Scientist: A tryptophan stands out at this site, in a loop it shares with an aspartate and an arginine. The target is a DUF5666 domain-containing protein from Methylobacterium, and the binder is an antibody Fv.

Target sequence: MRSILSALVLLGLSAAPALADPDEDFGTRYRGTVETREGDVLTLRLRAGGTAAIRMNDTTRLLTAAPATVRDIKPESYVSALSLPECGTARRAEAVTIHAPDLRGWFSGHRSWDTMPDAALTGGWIGDLSGDDPRRVVLNYEGGTKTVTVAADTKATQITRGEKALLTAGAEVTAFVAPDEAGKPVAEIIAVGRRGAVPSL

Starting binder: VH: DVQLQESGPGLVKPSQSLSLTCTVTGYSIKRGNLLNWIRQFPGNKLEWMGYILFETYKSYNPSLKSRISITRDTSKNQFFLQLNSVTTEDTATYYCAINEFGDIYWGQGTLVTVSA VL: DIVLTQSPTIMSVSPGEKVTLTCSASSSVDNGVLYWYQQKPGSSPKVWIYSDSLLASGVPARFSGSGSGTSYSLTISSMEAEDAASYFCLQFTDSSQTFGGGTKLELK

Folding the sequences together gives this model.
């Protein structure tokens, strides 16, 4: 049995709990395109290969991810930055998600992320915003701060509330799957790309 | 399921401080929640007063900024409003509210009258 | 510092009639979101429409929301007795939240 779910959970022999907030569990991420939908079950063709059936229910939250640019980041923005280590104390952004105002606080903190080796996701509000290309973004979150450099061509999306009607064949999604109260996998959150965007989470 | 209940003195004298507690049941306050206070004046006008996300991240209505403080105690599943130097114009029904990923849960409301 | 204006303050509507409630902003809300709340006497406000046009759970399909920029509306395709309430718009930006003055919708 090939485990599509295993990439997220293990902090392994990398060992020190220094970088991620251990209180955060965003479940297993499934990334791909909707192949079919039958009621509340999506069949995804996974970017990593193969397919997965993703179950939704009436508590599943839907978000849209639409195209944005890094110039849309403002001093009052709340953002999530997917980043890799860089020399010194700075990190280099691979992607930025700009949160709609009613989605502030989501992903607050700094933790390992499953997209690439050594990747981290930092959610926070802007402490300082300077430069042009690259922009220097200081993100504040509870318990810390991170400085992230953001090149002008870094992928940027904006998330807003979505609805299940957007989950049609060909839609790009990231599904956040965790056990429900009975221990069965269910999507807690599904981010759906719009207008050519792919959710960068 | 989720219930919010405001509590505190219903009568406050001018120049004193108004202090309210929001107690949350059926839901545990999480780090991603915006914890709001809103008031409704006689005549039904609503005013957003502010929110707390974390102790180091709060947002207040500019009209109240000099006299408002919002705090939380997640171990008790509560958050708090303090409004200093009240006048009779602060007489209103006070609501607490939680924003969880755009879903907003409101409390029952408590009337606070500011009168000599 | 966005001011939301709702007019009229009171609207009386017969059963079955189409209702349009308006919310005008003093400057664009494009960088934010606009919500609609319903409030019945003796109850706290309830979110009715999220993000300009998304109906909250349990809201009848006869309701819809639309708008952009400085002009937003809530529409009821056919007035029902249970729809009599006060309706408030709310804007969220990253720096502030502002309510409109409300429209009281009455059944004639």
């Amino acid at each position: 049995m090939r485990s599509i779910l295993s990439a997220l959970v293990l902090l392994g022999l990398s060992a020190a709990p220094a970088l991620a907030d251990p209180d955060e569990d965003f479940g297993t991420r499934y990334r791909g395109t909707v192949e079919t939908r039958e009621g509340d079950v999506l069949t995804l063709r996974l970017r990593a290969g193969g397919t997965a059936a993703i179950r939704m229910n009436d508590t599943t939250r839907l978000l849209t991810a639409a195209p944005a640019t890094v110039r849309d980041i403002k001093p009052e923005s709340y953002v999530s930055a997917l980043s890799l280590p860089e020399c010194g104390t700075a990190r280099r952004a691979e992607a930025v998600t700009i949160h709609a105002p009613d989605l502030r606080g989501w992903f607050s903190g700094h933790r390992s992320w499953d997209t690439m080796p050594d990747a981290a996701l930092t959610g926070g509000w802007i402490g300082d915003l300077s430069g042009d290309d690259p922009r220097r973004v200081v993100l504040n979150y509870e318990g810390g701060t991170k400085t992230v450099t953001v090149a002008a061509d870094t992928k940027a999306t904006q998330i807003t509330r979505g609805e299940k009607a957007l989950l049609t064949a060909g839609a790009e999604v990231t599904a956040f799957v965790a056990p429900d109260e009975a221990g069965k996998p269910v999507a807690e959150i599904i981010a759906v790309g719009r207008r050519g965007a792919v959710p960068s989470l | 399921d989720v219930q919010l209940q405001e509590s505190g003195p219903g009568l406050v004298k001018p120049s004193q401080s108004l202090s309210l507690t929001c107690t949350v049941t059926g839901y545990s306050i999480k780090r991603g929640n915006l914890l709001n206070w809103i008031r409704q004046f006689p005549g039904n006008k609503l005013e957003w007063m502010g929110y707390i996300l974390f102790e180091t991240y709060k947002s207040y209505n500019p009209s109240l900024k000099s006299r408002i403080s919002i705090t939380r105690d997640t171990s008790k599943n509560q958050f708090f409003l303090q409004l200093n130097s009240v006048t009779t114009e602060d007489t209103a029904t006070y609501y607490c509210a939680i924003n969880e990923f755009g879903d907003i849960y409101w409390g029952q409301g408590t009337l606070v009258t500011v009168s000599a | 510092d966005i001011v939301l204006t709702q007019s009229p303050t009171i609207m009386s509507v017969s059963p079955g009639e189409k209702v349009t409630l308006t919310c005008s902003a003093s400057s664009s809300v494009d960088n934010g979101v606009l919500y609609w709340y319903q409030q019945k006497p003796g109850s706290s406000p309830k979110v009715w429409i999220y993000s300009d046009s998304l109906l909250a759970s349990g809201v009848p399909a006869r309701f819809s929301g639309s708008g952009s920029g400085t002009s937003y509306s809530l529409t009821i395709s056919s007035m029902e007795a249970e729809d009599a309430a006060s309706y408030f718009c709310l804007q969220f930006t990253d720096s502030s939240q502002t309510f409109g003055g409300g429209t009281k919708l009455e059944l004639k």

Colleague: That is the target's Trp106. Numbering runs sequentially along each chain, with no antibody scheme, and binder residues carry VH or VL while unmarked ones are the target's. All structures and effects here come from computation, and none from experiment.

Scientist: The first step pairs VH T56V with VL Y35A. VH Thr56 only grazes Trp125, while VL Tyr35 lies against Asp102 and hydrogen-bonds to it. What happens?

Colleague: The pair is computed to be strongly unfavorable, with no reliable pose, so the start remains the running best. Alanine lacks the ring and hydroxyl that meet Asp102, a plausible cause, though the valine may contribute.

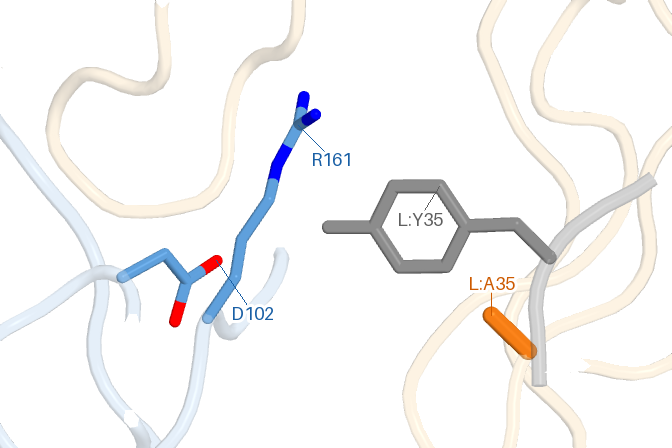
VL Y35A beside Asp102 and Arg161, with the old side chain gray, the new one orange and target residues blue. In every panel, a dashed line is a polar contact in that particular model; the text goes by what most predictions agree on, which may be fewer bonds.

Scientist: What about VH E55A? That glutamate in CDR-H2 sits near the like-charged Glu142.

Colleague: It is predicted to be strongly deleterious. The pose shifts, and the alanine touches Glu24 while its backbone bonds to Asp25. VH Phe54 loses Glu142, and VH Tyr57 loses its hydrogen bond to Arg104. The rearrangement seems to cost more than any relief from repulsion.

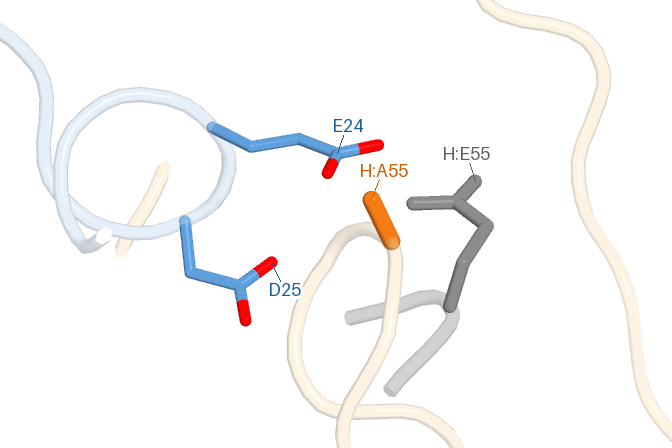
VH E55A with Glu24 and Asp25, the old binder overlaid on the new pose.

Scientist: And VH F101E? This CDR-H3 phenylalanine rests against Arg61, Leu103 and Trp106, and its backbone bonds to Arg161.

Colleague: That is computed to be highly unfavorable, and no dependable pose emerges. Despite the nearby arginines, a carboxylate is probably costly to bury against leucine and tryptophan.

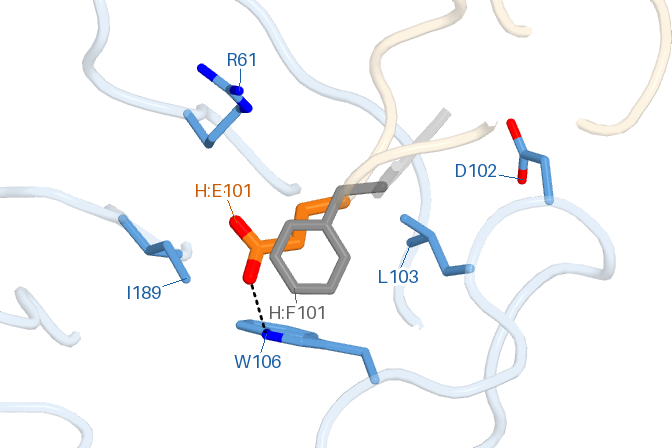
VH F101E among Arg61, Leu103, Trp106 and Ile189.

Scientist: Next is VL F92I in CDR-L3, where the ring leans on Asp102.

Colleague: The change is predicted to be beneficial and enters the running best. Isoleucine contacts Pro101 instead, and VL Ser51 gains a hydrogen bond to Asp102. The backbone bond to Arg161 passes from VH Phe101 to VH Gly102. An aliphatic group against proline may fit better than a ring against a carboxylate.

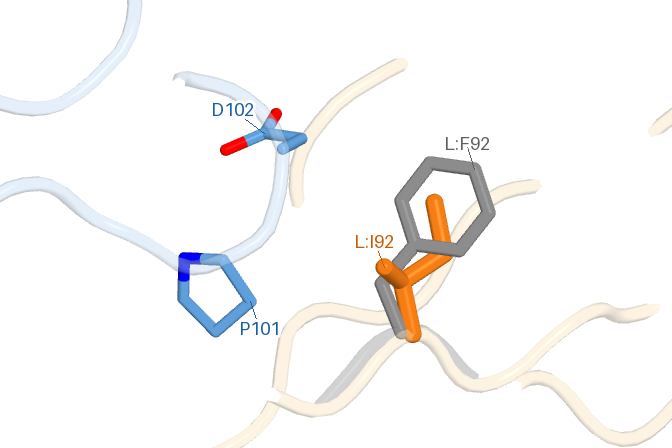
VL F92I next to Pro101 and Asp102.

Scientist: How about VH F101W with VH G102N? The phenylalanine now touches Arg61 and Trp106, and the glycine has that bond to Arg161.

Colleague: Together they are predicted to be neutral, and neither is kept. Tryptophan extends to Leu62, Leu63, Leu103 and Arg161, and asparagine bonds to the backbone of Thr59. A large ring apparently fits, but the wider contact brings this pair no net gain.

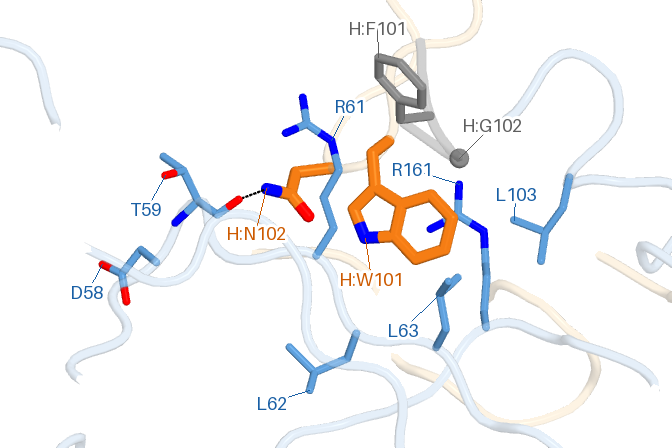
VH F101W and G102N near Thr59, Arg61, Leu63, Leu103 and Arg161.

Scientist: Consider VL I92K with VL D94Q. Both old residues touch Pro101, and the aspartate also meets Glu76 and forms a salt bridge with Arg104.

Colleague: This step is computed to be very unfavorable and yields no trustworthy pose. Lysine brings charge to a nonpolar contact, and glutamine cannot form the salt bridge. Either could be responsible.

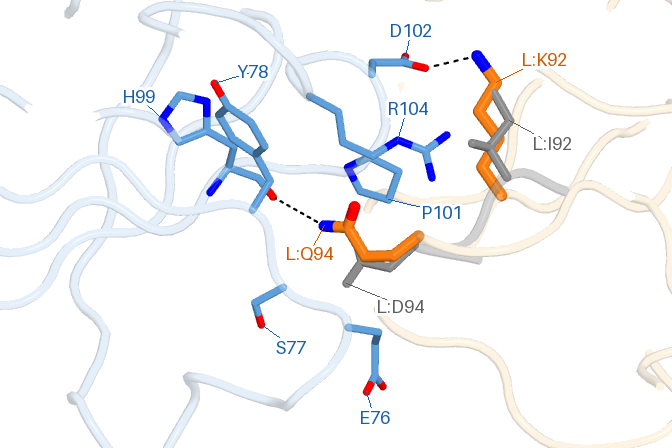
VL I92K and D94Q around Glu76, Pro101 and Arg104.

Scientist: What does VH Y57H do? The tyrosine hydrogen-bonds to Arg104 and lies against Trp125.

Colleague: It is predicted to be neutral, so tyrosine stays. Histidine keeps the Trp125 contact and hydrogen-bonds there instead of to Arg104. Either polar ring seems able to serve.

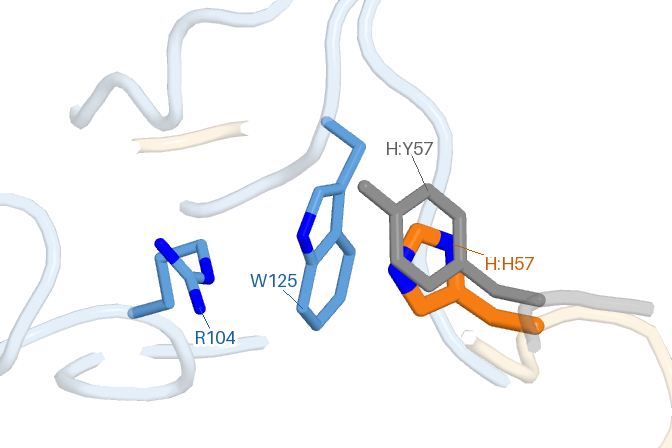
VH Y57H with Arg104 and Trp125.

Scientist: Now VL Y50N and VL S51D. The framework tyrosine rests on Arg161, and the serine bonds to Asp102.

Colleague: The combination is predicted to be severely deleterious. Neither new residue holds a steady contact, and VL Leu54 also loses Arg161. A new salt bridge from VL Asp52 to Arg194 does not compensate. Uncovering Arg161 may be the cost, but this step cannot separate the changes.

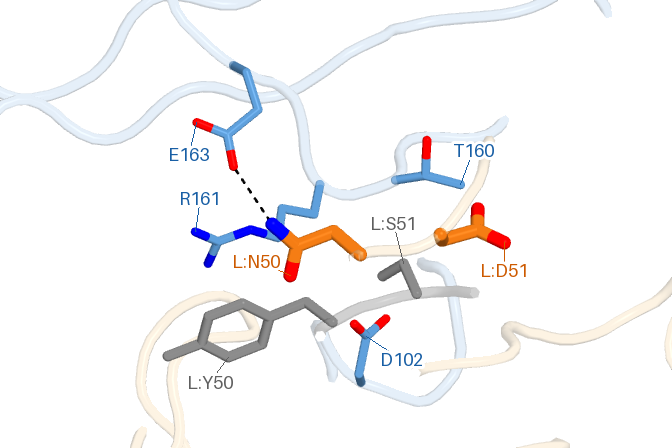
VL Y50N and S51D near Asp102, Arg161 and Glu163.

Scientist: In the running best, VH Arg31 of CDR-H1 forms a salt bridge with Glu24 and touches Ser108. What of VH R31N?

Colleague: Neutral is the prediction, and arginine is retained. Asparagine hydrogen-bonds to Glu142, perhaps trading one polar contact for another of similar worth.

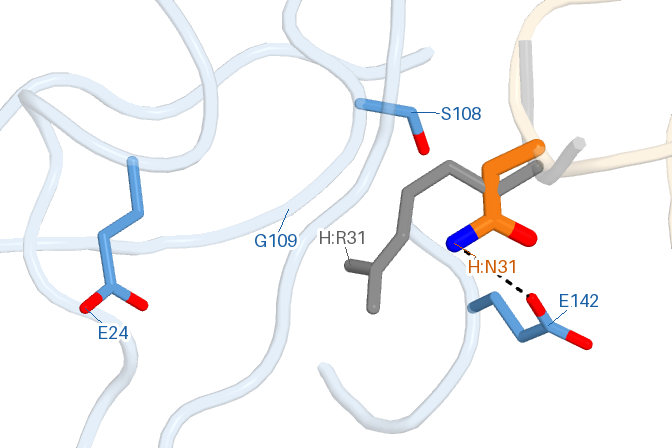
VH R31N among Glu24, Ser108 and Glu142.

Scientist: Then comes VH F54G with VL L54I. The phenylalanine contacts Trp125, Tyr141 and Glu142, and the leucine contacts Arg161 and Glu163.

Colleague: The pair is computed to be favorable, and both are carried forward. Glycine scarcely reaches Glu142, while isoleucine keeps the leucine's partners and adds Gly162. VH Leu53 now meets Tyr78, VH Leu34 meets Arg104, and VH Arg31 meets Glu142. Removing the ring may let its neighbors settle closer, although neither change can take the credit alone.

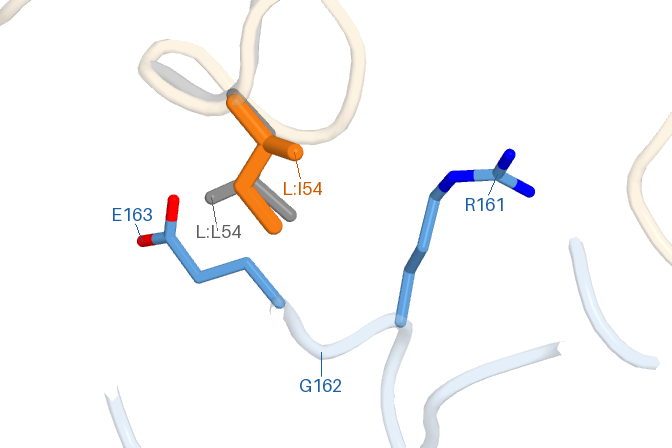
VL L54I beside Arg161, Gly162 and Glu163.

Scientist: What about VH G32S with VH F101L? The glycine only brushes Asp23, Arg104, Gly105 and Ser108. The phenylalanine touches Asp23, Arg61 and Trp106, with a backbone bond to Arg61.

Colleague: They are predicted to be beneficial, and both join the running best. Serine bonds to Asp23 through side chain and backbone and rests on Gly105. Leucine nestles among Arg61, Leu103, Trp106 and Ile189. VH Arg31 gains a salt bridge with Asp21, while VH Arg72 loses its bridge to Glu142. A hydroxyl for the acidic loop and a hydrocarbon for the nonpolar patch both make sense, but their shares are unknown.

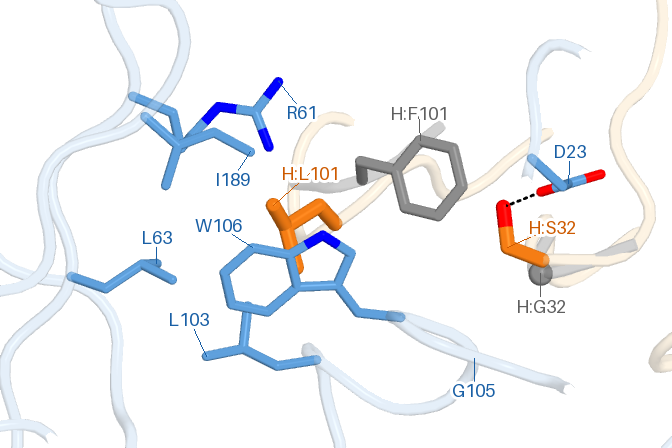
VH G32S and F101L with Asp23, Arg61, Leu103, Gly105, Trp106 and Ile189.

Scientist: Suppose VH L34Y accompanies VH Y57H. The leucine lies against Arg104, and VH Tyr57 bonds to that arginine and touches Trp125.

Colleague: That is computed to be strongly unfavorable. The new tyrosine bonds to Arg104 and the backbone of Pro101, and histidine keeps only Trp125. Meanwhile VH Tyr51 loses its bond to Arg104, and VH Asn99 its bond to the Asp102 backbone. Since Y57H alone is neutral on an earlier design, I suspect the bulky tyrosine disrupts the existing network.

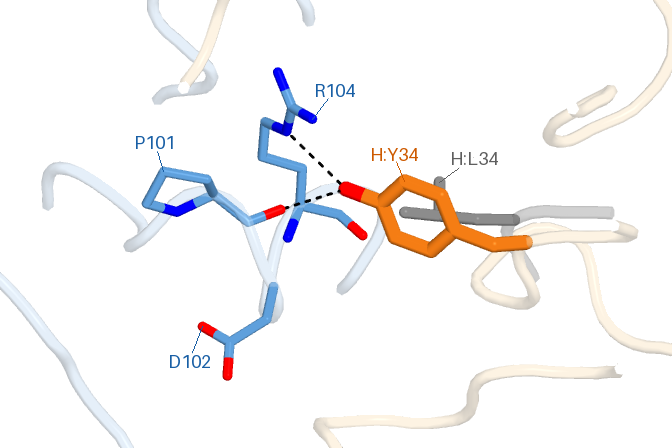
VH L34Y beside Pro101, Asp102 and Arg104.

Scientist: And VH L34T with VH L101A? The first leucine touches Arg104, and the second touches Arg61, Leu103, Trp106 and Ile189.

Colleague: This step is predicted to be deleterious. Threonine hardly reaches Arg104, alanine retains only Trp106, and VH Ser32 slips off Gly105. Both smaller side chains probably leave space unfilled.

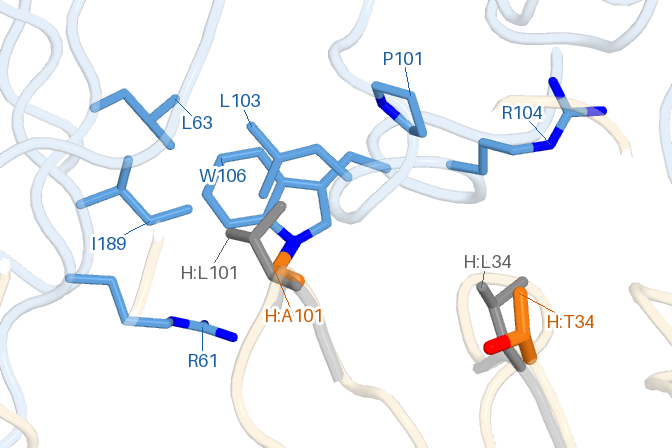
VH L34T and L101A near Arg61, Leu103, Arg104, Trp106 and Ile189.

Scientist: What about VL S51D by itself? The serine now just skims Asp102 and Arg161.

Colleague: It is predicted to be neutral and is not adopted. Aspartate makes only glancing contact with Thr160 and Arg161. That points to VL Y50N as the costlier change in the earlier pair, though the design has since changed around them.

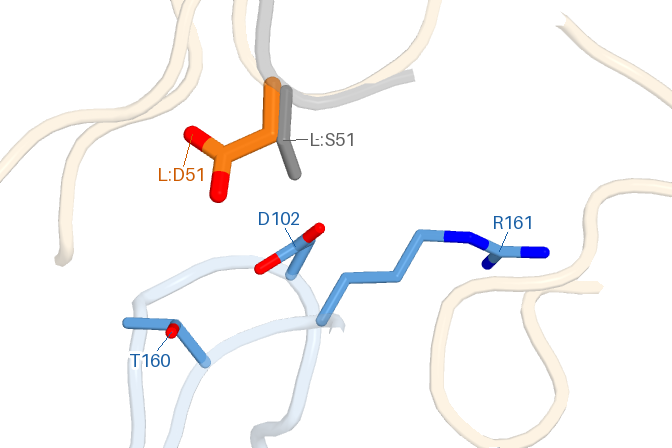
VL S51D near Asp102, Thr160 and Arg161.

Scientist: Take VH K30L with VH L101I. The lysine lies against Pro22 and Asp23, and the leucine sits among Arg61, Leu103, Trp106 and Ile189.

Colleague: The result is computed to be unfavorable. The pose moves, VH Leu30 touches Asp21, and isoleucine loses Ile189 while gaining a backbone bond to Arg161. VH Arg31 gives up Asp21 and Asp23 and ends up near the like-charged Arg61. The cause could be the lost charge beside the acidic loop, isoleucine's different branching, or both.

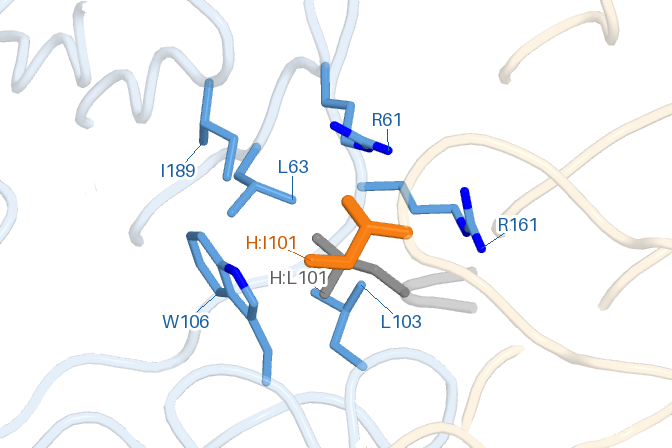
VH L101I among Arg61, Leu103, Trp106, Arg161 and Ile189.

Scientist: How does VH Y57H fare with VH S59L? The tyrosine engages Arg104 and Trp125, while the serine has no lasting contact.

Colleague: The pair is predicted to be neutral, leaving the running best in place. Histidine reproduces the tyrosine's contacts and leucine finds no steady partner, so the interface seems little altered.

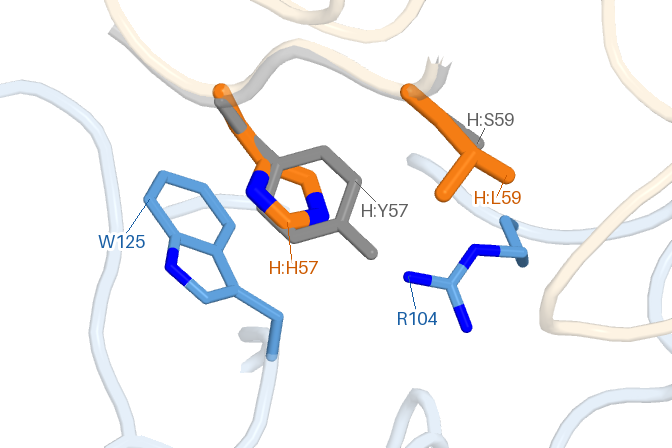
VH Y57H and S59L with Arg104 and Trp125.

Scientist: Which design is best overall?

Colleague: The one carrying VH G32S, F54G and F101L with VL L54I and F92I. It is computed to be far more favorable than the start, and its interface is predicted with confidence.

Final binder: VH: DVQLQESGPGLVKPSQSLSLTCTVTGYSIKRSNLLNWIRQFPGNKLEWMGYILGETYKSYNPSLKSRISITRDTSKNQFFLQLNSVTTEDTATYYCAINELGDIYWGQGTLVTVSA VL: DIVLTQSPTIMSVSPGEKVTLTCSASSSVDNGVLYWYQQKPGSSPKVWIYSDSILASGVPARFSGSGSGTSYSLTISSMEAEDAASYFCLQITDSSQTFGGGTKLELK

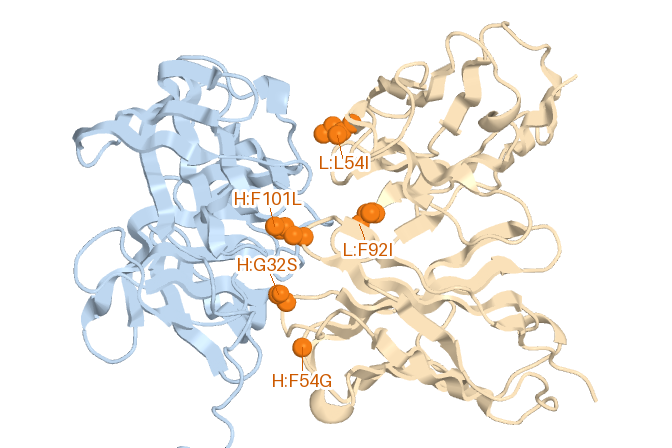
The final complex, with the target pale blue, the binder pale orange and the side chains that differ from the start as orange spheres.

Scientist: So what does this target want from a binder?

Colleague: The predictions favor surrounding the loop from Pro101 to Trp106. That means a substantial hydrophobic residue at VH 101, leucine in the best design, against Leu103, Trp106 and Ile189, and isoleucine at VL 92 against Pro101. VL Tyr35 holds Asp102, while Arg104 takes VH Leu34, VH Tyr51 and the charge of VL Asp94. Tyrosine or histidine at VH 57 covers Trp125.

On the flanks, the favored design sets VH Lys30, Arg31 and Ser32 against the acidic stretch from Asp21 to Glu24. VH Asp103 pairs with Arg61 and Arg161, and VL Tyr50 and Ile54 cover the latter. VH 54 needs no ring.

The predictions argue against glutamate at VH 101 and alanine at VH 55. With less certainty, because these changes come in pairs, they also disfavor enlarging or shrinking VH Leu34, alanine or isoleucine at VH 101, replacing VH Lys30 with leucine, stripping VL Tyr35 or Tyr50, and putting charge at VL 92 while removing it from VL 94.